User: How can a nanobody grip a site where acidic and amide side chains surround just a few hydrophobic ones? The target is a heat-inducible protein from Fusobacterium, possibly a single domain.

Target sequence: MKKIILSITILISLIGCTNLEKKEESLPQTINSVVELINVEYNLVNIFPDQGLTLGFDENGRIFGYSGLNRFFGRAEIINGSIKIVSLSSTRMGGSREDLIREDQYLTLLKSMTKIQKENENLVLSNEKEEQLIFSVK

Starting nanobody: QVQLVESGGGLVQAGGSLRLSCAASGISFSNSIMAWYRQDPGKQRALVARIFTKGSAVYDDSVKGRFTISRDNAKNTVHLQMNSLKPEDTAVYYCNAQPINSVPQYWGQGTQVTVSS

Here is the predicted structure of the unmutated complex.
């Protein structure tokens, strides 16, 4: 309580002294404002649509899903429709070379995403190369 | 070569209607997710509507109930029927194609829609 109140007062003073009033400050965004369904795995539908690939979010910015052979989990930061995958780990099950390559391609695309938006029941991630991952609940 | 050619834009009074069309070539149209985006000056393109390969559609909340996206796989065209147009619908409208199992997506040249009050 005291730190929050003091931080608001100091921020106002510092903004006045540092002339930060010219720039909009980015604030953390709740996951629910960008992801319609929390703790639900969305199905990837535009890239490798028959492979059961998924992505889900919890309310705290954790991500999770299935990448073709393995379960993955990690953390994402979401601010004003921008996303950054800050960590990603997976289980280490083996499989065919083709499955391992596809898994790496999906996770590489996922880690490259910089924008996120909801489309009613769907979720769309995209990057600066205009590549996108389109997810549907089902 | 992928080509998406929009048509049907123009000037219309508030409350009026327009129908946008996009003719696609150089892709497997029936296996492509199609969309309409719009762009205000100085802003990024924003989704208006998306239609999936099986015909289901999603809409931005600001156009839901007024706009309808449709596709004709026999003619390789996607359409946006825009009813009850408002001045805030004024934008350049872009056709977009996302072929299934394709990392690239494709864009048309855009067509201007201007809604006067």
């Amino acid at each position: 309580m005291k730190k929050i109140i003091l931080s608001i007062t100091i921020l106002i003073s510092l903004i006045g002294c540092t002339n930060l009033e010219k720039k909009e400050e980015s604030l953390p965004q709740t996951i629910n404002s960008v992801v319609e369904l929390i703790n639900v795995e969305y199905n990837l539908v535009n890239i490798f649509p028959d492979q059961g690939l998924t992505l889900g979010f919890d309310e705290n910015g954790r991500i999770f899903g299935y990448s073709g052979l393995n379960r993955f989990f990690g953390r994402a930061e979401i601010i004003n429709g921008s996303i950054k995958i800050v960590s990603l780990s997976s289980t280490r099950m083996g499989g065919s070379r083709e499955d391992l390559i596809r898994e790496d391609q999906y996770l590489t695309l996922l880690k490259s995403m910089t924008k996120i938006q909801k489309e009613n029941e769907n979720l769309v991630l995209s990057n600066e190369k205009e590549e996108q991952l389109i997810f549907s609940v089902k | 070569q992928v080509q998406l050619v929009e048509s049907g834009g123009g000037l219309v009074q508030a409350g009026g209607s327009l129908r946008l069309s996009c003719a696609a070539s150089g892709i497997s149209f029936s296996n492509s997710i199609m969309a309409w985006y719009r762009q205000d000056p100085g802003k990024q393109r924003a989704l208006v509507a998306r239609i999936f390969t099986k015909g289901s559609a999603v809409y931005d909340d600001s156009v839901k109930g007024r706009f309808t996206i449709s596709r004709d796989n026999a003619k390789n065209t996607v359409h946006l029927q825009m009813n009850s147009l408002k001045p805030e619908d004024t934008a350049v409208y872009y056709c977009n194609a996302q072929p299934i199992n394709s990392v690239p997506q494709y864009w048309g040249q855009g067509t201007q829609v201007t809604v006067s009050s």

Reply: Polar groups that give up water need new partners, while nonpolar surfaces need a close fit. All structures and effects on binding here are a model's plausible guesses, with nothing measured. Numbering runs sequentially along each chain, with no antibody scheme. Each round changes the best design so far, the template.

User: What does P104I do in the binder's CDR3?

Reply: It is predicted to be helpful and enters the template. Neither residue touches the target steadily. Binder Q98 moves its hydrogen bond to the backbone of target Q132, and binder Q105 loses its bond to that residue. Removing proline may free the loop, but the contacts leave the gain unexplained.

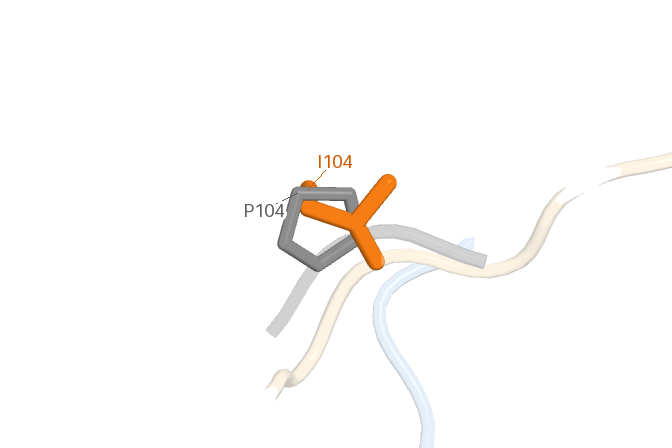
P104I, with no target residue close enough to draw; close-ups show old side chains in gray, new ones in orange and target residues in blue. In every panel, a dashed line is a polar contact in that particular model; only those that persist from model to model count as bonds in the text.

User: And V58Q in CDR2 with N101W in CDR3?

Reply: The pair brings a large predicted loss. Binder V58 rests against target N120, while N101 hydrogen-bonds to the backbones of target N46 and F48. The variant has no reliable placement. Either larger side chain might disrupt the fit, so blame cannot be assigned.

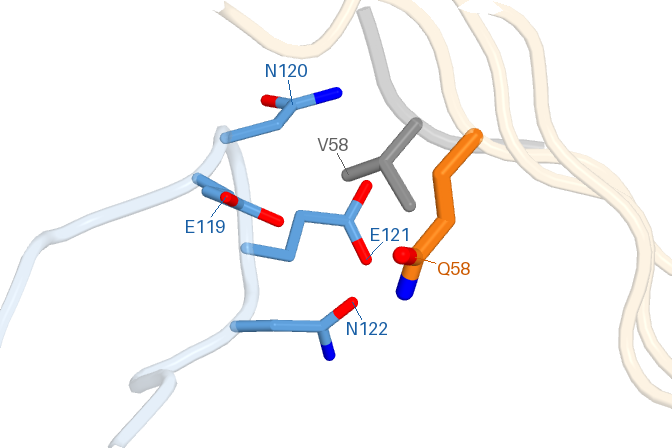
V58Q beside target E119, N120, E121 and N122.

User: What about N101G alone?

Reply: This is a predicted gain, and it is carried forward. Glycine gives up the bond to target F48 but keeps the backbone bond with N46. Binder Q98 now packs against target N46 and Q132, though binder I33 and I100 lose contacts. Glycine's flexibility may let the loop settle more comfortably.

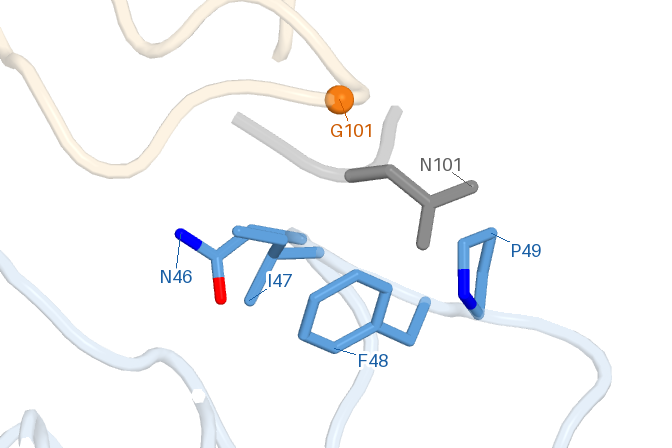
N101G with target N46, I47, F48 and P49.

User: How does F52V fare in CDR2?

Reply: It is expected to be a much weaker binder. The phenylalanine only grazes target V45 and N122, yet with valine the model finds no convincing pose. The ring may support the binder's own loops, since its light contacts hardly explain the loss.

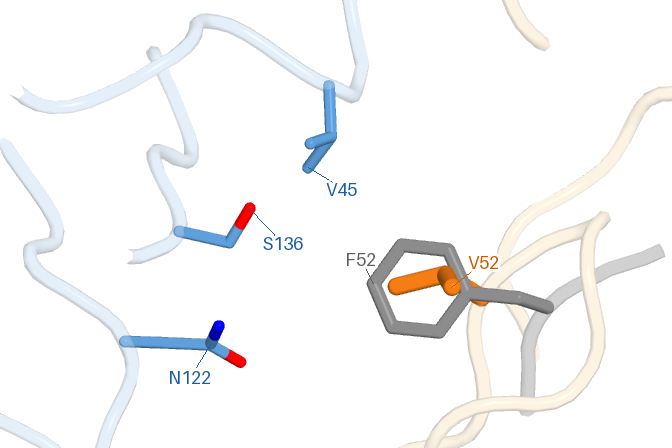
F52V near target V45, N122 and S136.

User: And V58Y?

Reply: That change is predicted to be very harmful. Valine lightly brushes target E121 and N122, and tyrosine leaves the binding pose uncertain. The space beside this target loop may suit only a compact side chain, which would also fit the result with V58Q.

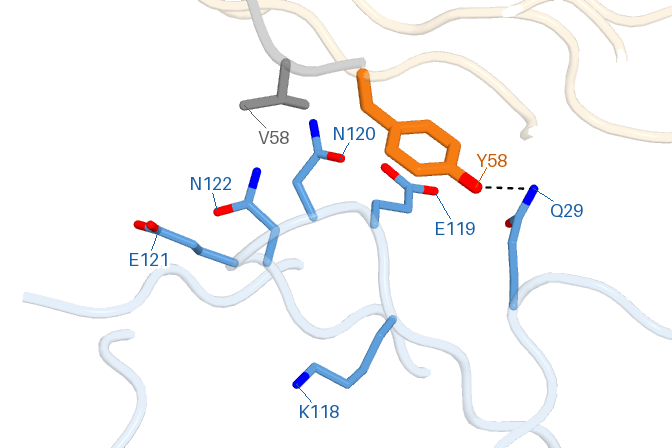
V58Y beside target Q29 and the stretch from K118 to N122.

User: What happens with Q105E in CDR3?

Reply: A large loss is predicted. The glutamine lies against target E130 and Q132, and its backbone bonds with that of E130. Glutamate yields no dependable pose. Its shape is nearly the same, so negative charge beside target E130 and E131 is a plausible cause.

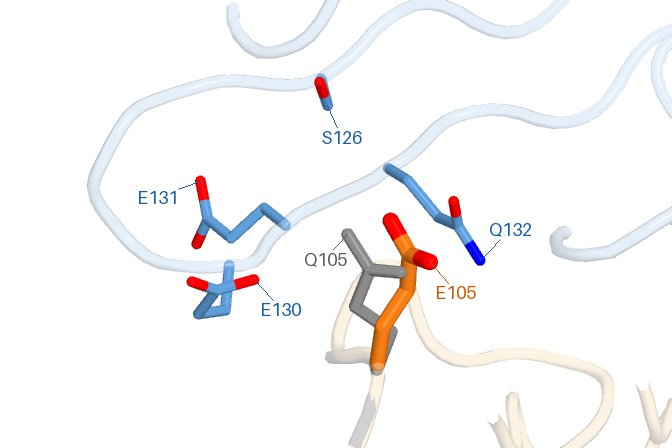
Q105E laid onto the template's pose, with target S126, E130, E131 and Q132.

User: Then Q105L, which is uncharged?

Reply: This too is expected to bind much more weakly. The glutamine's contacts with target E130 and Q132 give way to an uncertain pose. Charge therefore cannot be the whole explanation, and this polar patch seems to prefer a neutral amide.

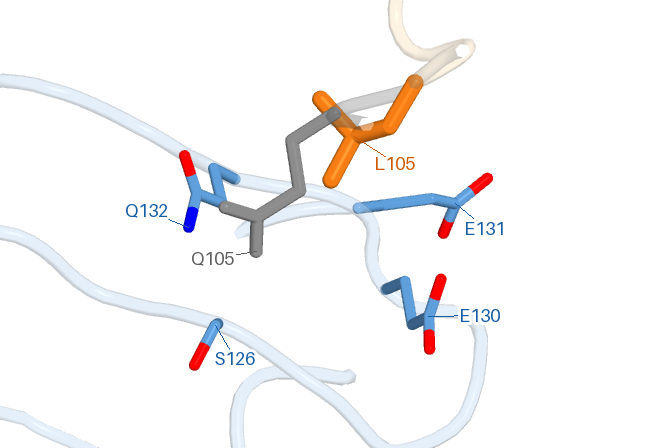
Q105L with target S126, E130, E131 and Q132.

User: What about G101N together with Q105D?

Reply: Together they are predicted to be very harmful, and the pose shifts. Binder N101 regains its bond to target F48, and binder K64 forms a salt bridge with target E121. However, D105 loses target E130 and only skims Q132, while binder Q98 loses its hold on N46 and Q132. The reversal undoes an earlier gain, and the short, acidic aspartate probably adds to the cost.

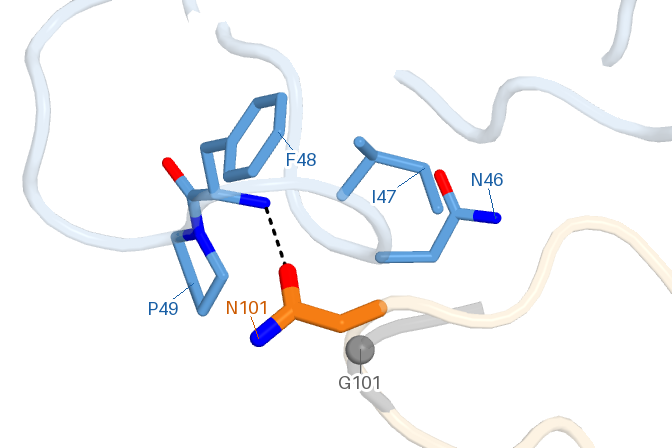
G101N with target N46, I47, F48 and P49.

User: How about I104V?

Reply: It is a predicted loss. In the current template, isoleucine reaches target E131, whereas valine makes no lasting contact. Binder Q98 also loses its packing on target N46 and its bond to Q132. The extra carbon may help seat the loop.

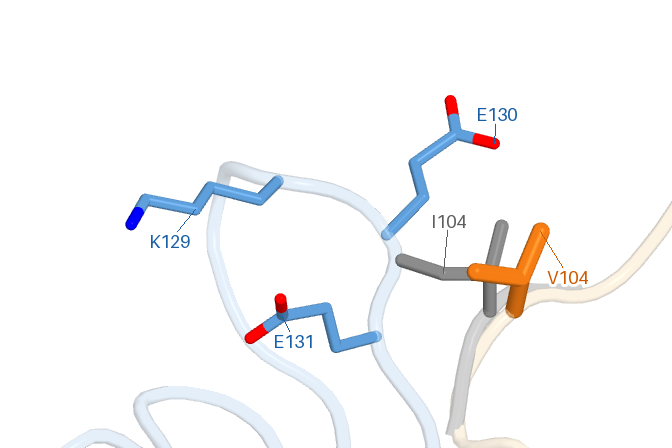
I104V near target K129, E130 and E131.

User: And I100F, also in CDR3?

Reply: The variant is expected to be a weaker binder. Isoleucine touches target N46, and phenylalanine reaches P49 as well. But binder Q98 stops packing on target N46 and I134, and binder I104 leaves E131. The ring may win its contact by displacing the rest of the loop.

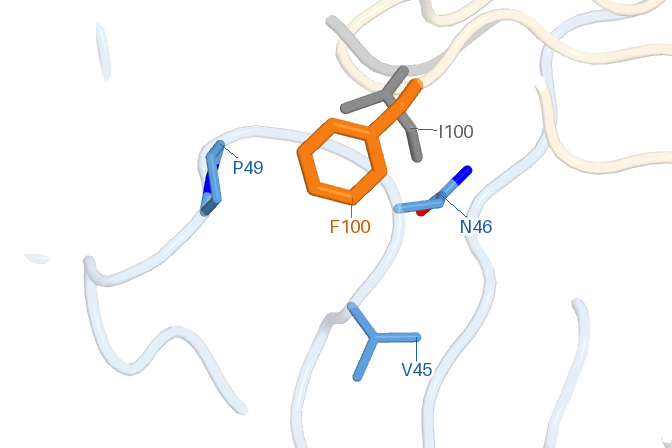
I100F with target V45, N46 and P49, the old binder laid onto the new pose.

User: What comes of R50H in CDR2 with I104M?

Reply: They give a large predicted loss. Binder R50 forms a salt bridge with target E119 and a hydrogen bond to N122, while I104 touches target E131. The variant cannot be placed with confidence. Shorter, mostly neutral histidine is a suspect, but methionine may contribute.

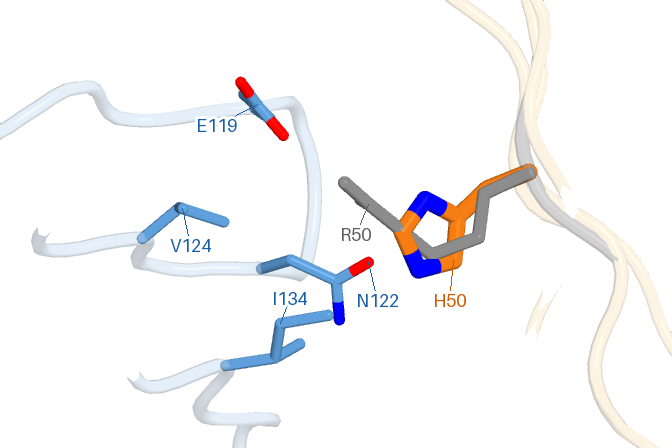
R50H laid onto the template's pose, with target E119, N122, V124 and I134.

User: And R50Q by itself?

Reply: It is predicted to be very harmful, with no credible pose remaining. Glutamine can form hydrogen bonds but cannot replace the salt bridge to target E119. This single change suggests that arginine's charge and reach matter.

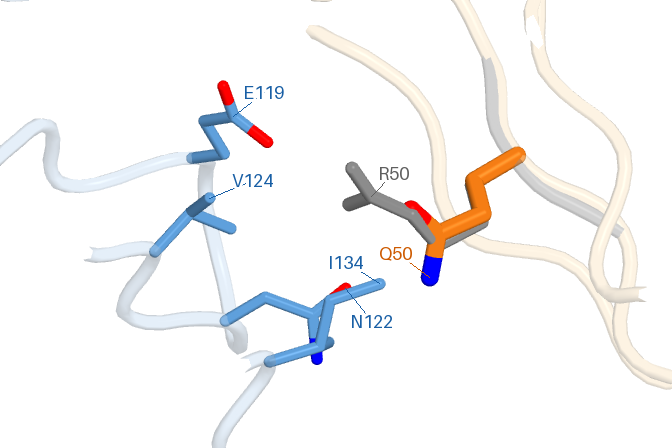
R50Q laid onto the template's pose, with target E119, N122, V124 and I134.

User: What about S28T in CDR1 with G101R?

Reply: Much weaker binding is expected. Binder S28 has no stable target contact, G101 bonds to the backbone of target N46, and the variant has no settled pose. Arginine may crowd that close approach, although neither change is tested alone.

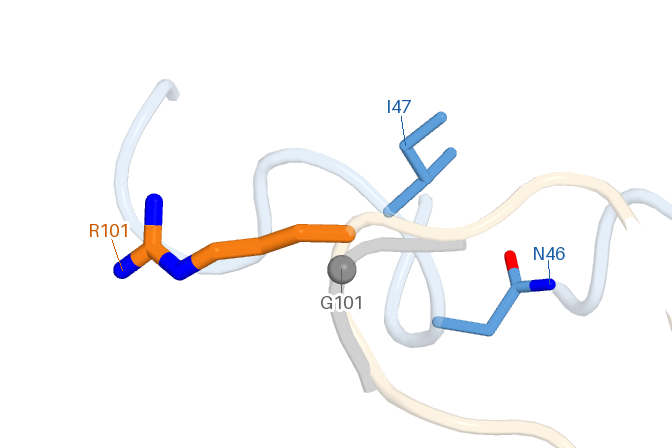
G101R beside target N46 and I47.

User: How does P99I do in CDR3?

Reply: The predicted loss is large. Proline just brushes target N46, and isoleucine makes no steady contact. Neighboring binder Q98 loses its packing on target N46 and Q132, and its hydrogen bond moves to the Q132 backbone. This proline probably holds the loop in shape.

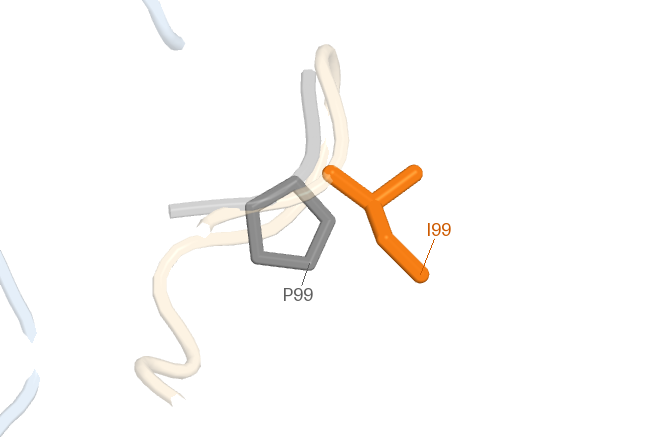
P99I, with no target residue close enough to draw.

User: And V103N in the same loop?

Reply: It is expected to be a far weaker binder. Valine nestles against target I47, L109 and E131 while its backbone pairs with Q132. With asparagine, no clear pose emerges. An amide would probably shed water here without finding partners among the nonpolar side chains.

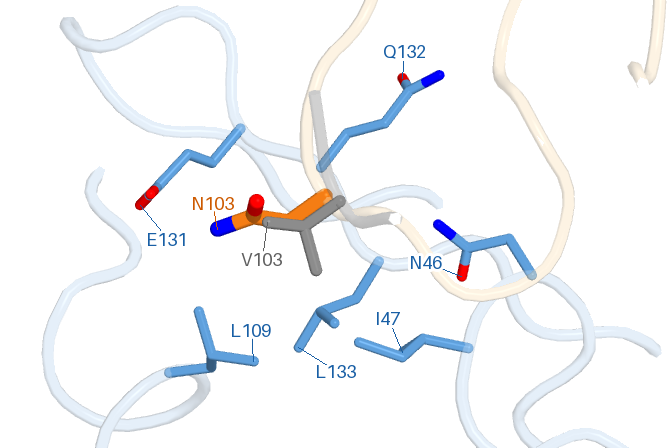
V103N laid onto the template's pose, with target N46, I47, L109 and E131 to L133.

User: What does V103F do?

Reply: It is predicted to be harmful, though less so than asparagine. Phenylalanine retains the same packing partners and the backbone bond with target Q132, so the contacts do not explain the loss. The patch may accept hydrophobic groups but fit a small one best.

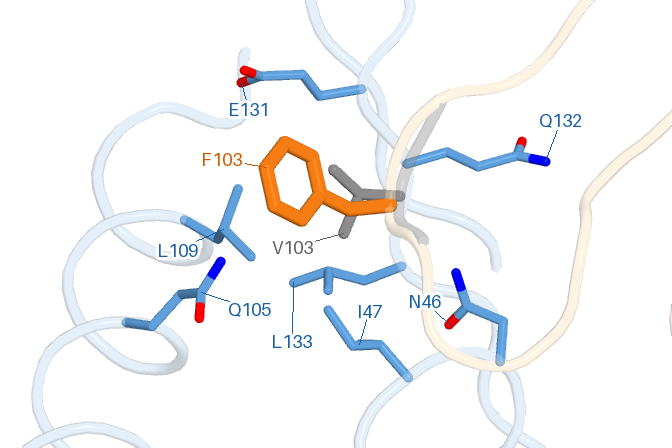
V103F among target residues including I47, L109, E131 and Q132.

User: What about Y59F in CDR2?

Reply: That is predicted to be harmless, but with no gain the template keeps tyrosine. Both residues bond to target N120 through their backbone, which presumably makes the hydroxyl dispensable. Binder D61 adds a bond to N120 without evident benefit.

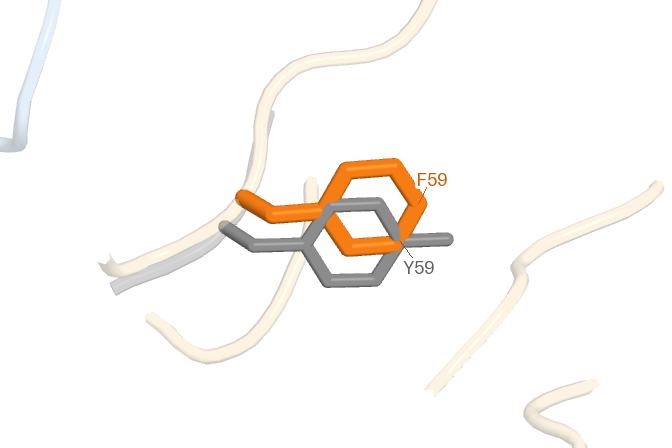
Y59F, with no target residue close enough to draw.

User: And A57T in CDR2 with Q98T in CDR3?

Reply: The pair is predicted to be helpful and joins the template. Binder T57 grazes target E121, where alanine has no steady contact. T98 no longer packs on target Q132 but keeps the hydrogen bond to it and the packing on N46 and I134.

Elsewhere, binder I33 regains target N46, and framework L47 and D61 bond to target Q29 and N120, respectively. Binder I100 and I104 lose their packing, and Q105 loses its backbone bond with target E130. The shorter threonine at 98 may let the binder reseat, but neither change can claim the credit alone.

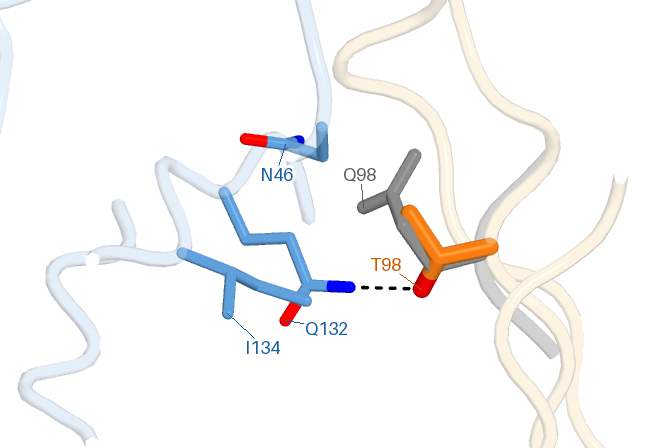
Q98T with target N46, Q132 and I134.

User: Which design comes out best?

Reply: The one carrying A57T, Q98T, N101G and P104I. It is expected to be a much stronger binder than the start, and its interface is modelled with confidence.

Final sequence: QVQLVESGGGLVQAGGSLRLSCAASGISFSNSIMAWYRQDPGKQRALVARIFTKGSTVYDDSVKGRFTISRDNAKNTVHLQMNSLKPEDTAVYYCNATPIGSVIQYWGQGTQVTVSS

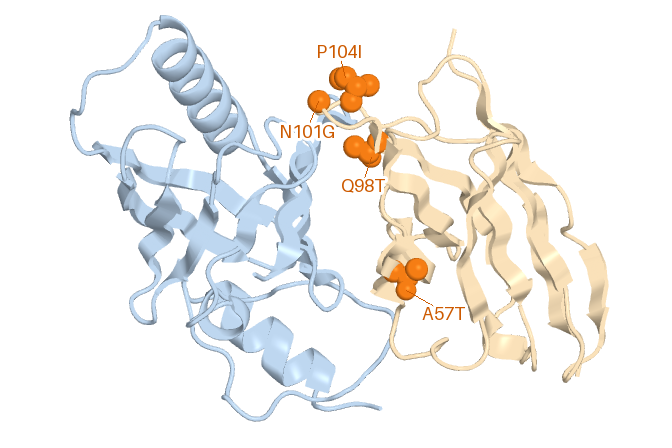
The final complex, with the target in pale blue, the binder in pale orange and side chains that differ from the start as orange spheres.

User: So what does this target want from a binder?

Reply: The predictions favor a CDR3 that lies close against two stretches of target backbone. Binder G101 pairs with target N46 and V103 with Q132, while the small hydrophobic side chain of V103 fits against I47 and L109. Binder T98 bridges target N46, Q132 and I134. Around these, the preferred residues are proline at 99, isoleucine at 100 and 104, and neutral glutamine at 105.

Across the interface, they favor the long, positive binder R50 against target E119 and N122, supported by aromatic F52 and compact V58. Binder position 59 works through its backbone and accepts tyrosine or phenylalanine.

They argue against acids or leucine at binder position 105, an amide at 103, removing R50 or P99, shrinking F52 or I104, and aromatic rings at 58, 100 or 103. Bulk at 101 is also suspect, although it is only tested alongside other changes.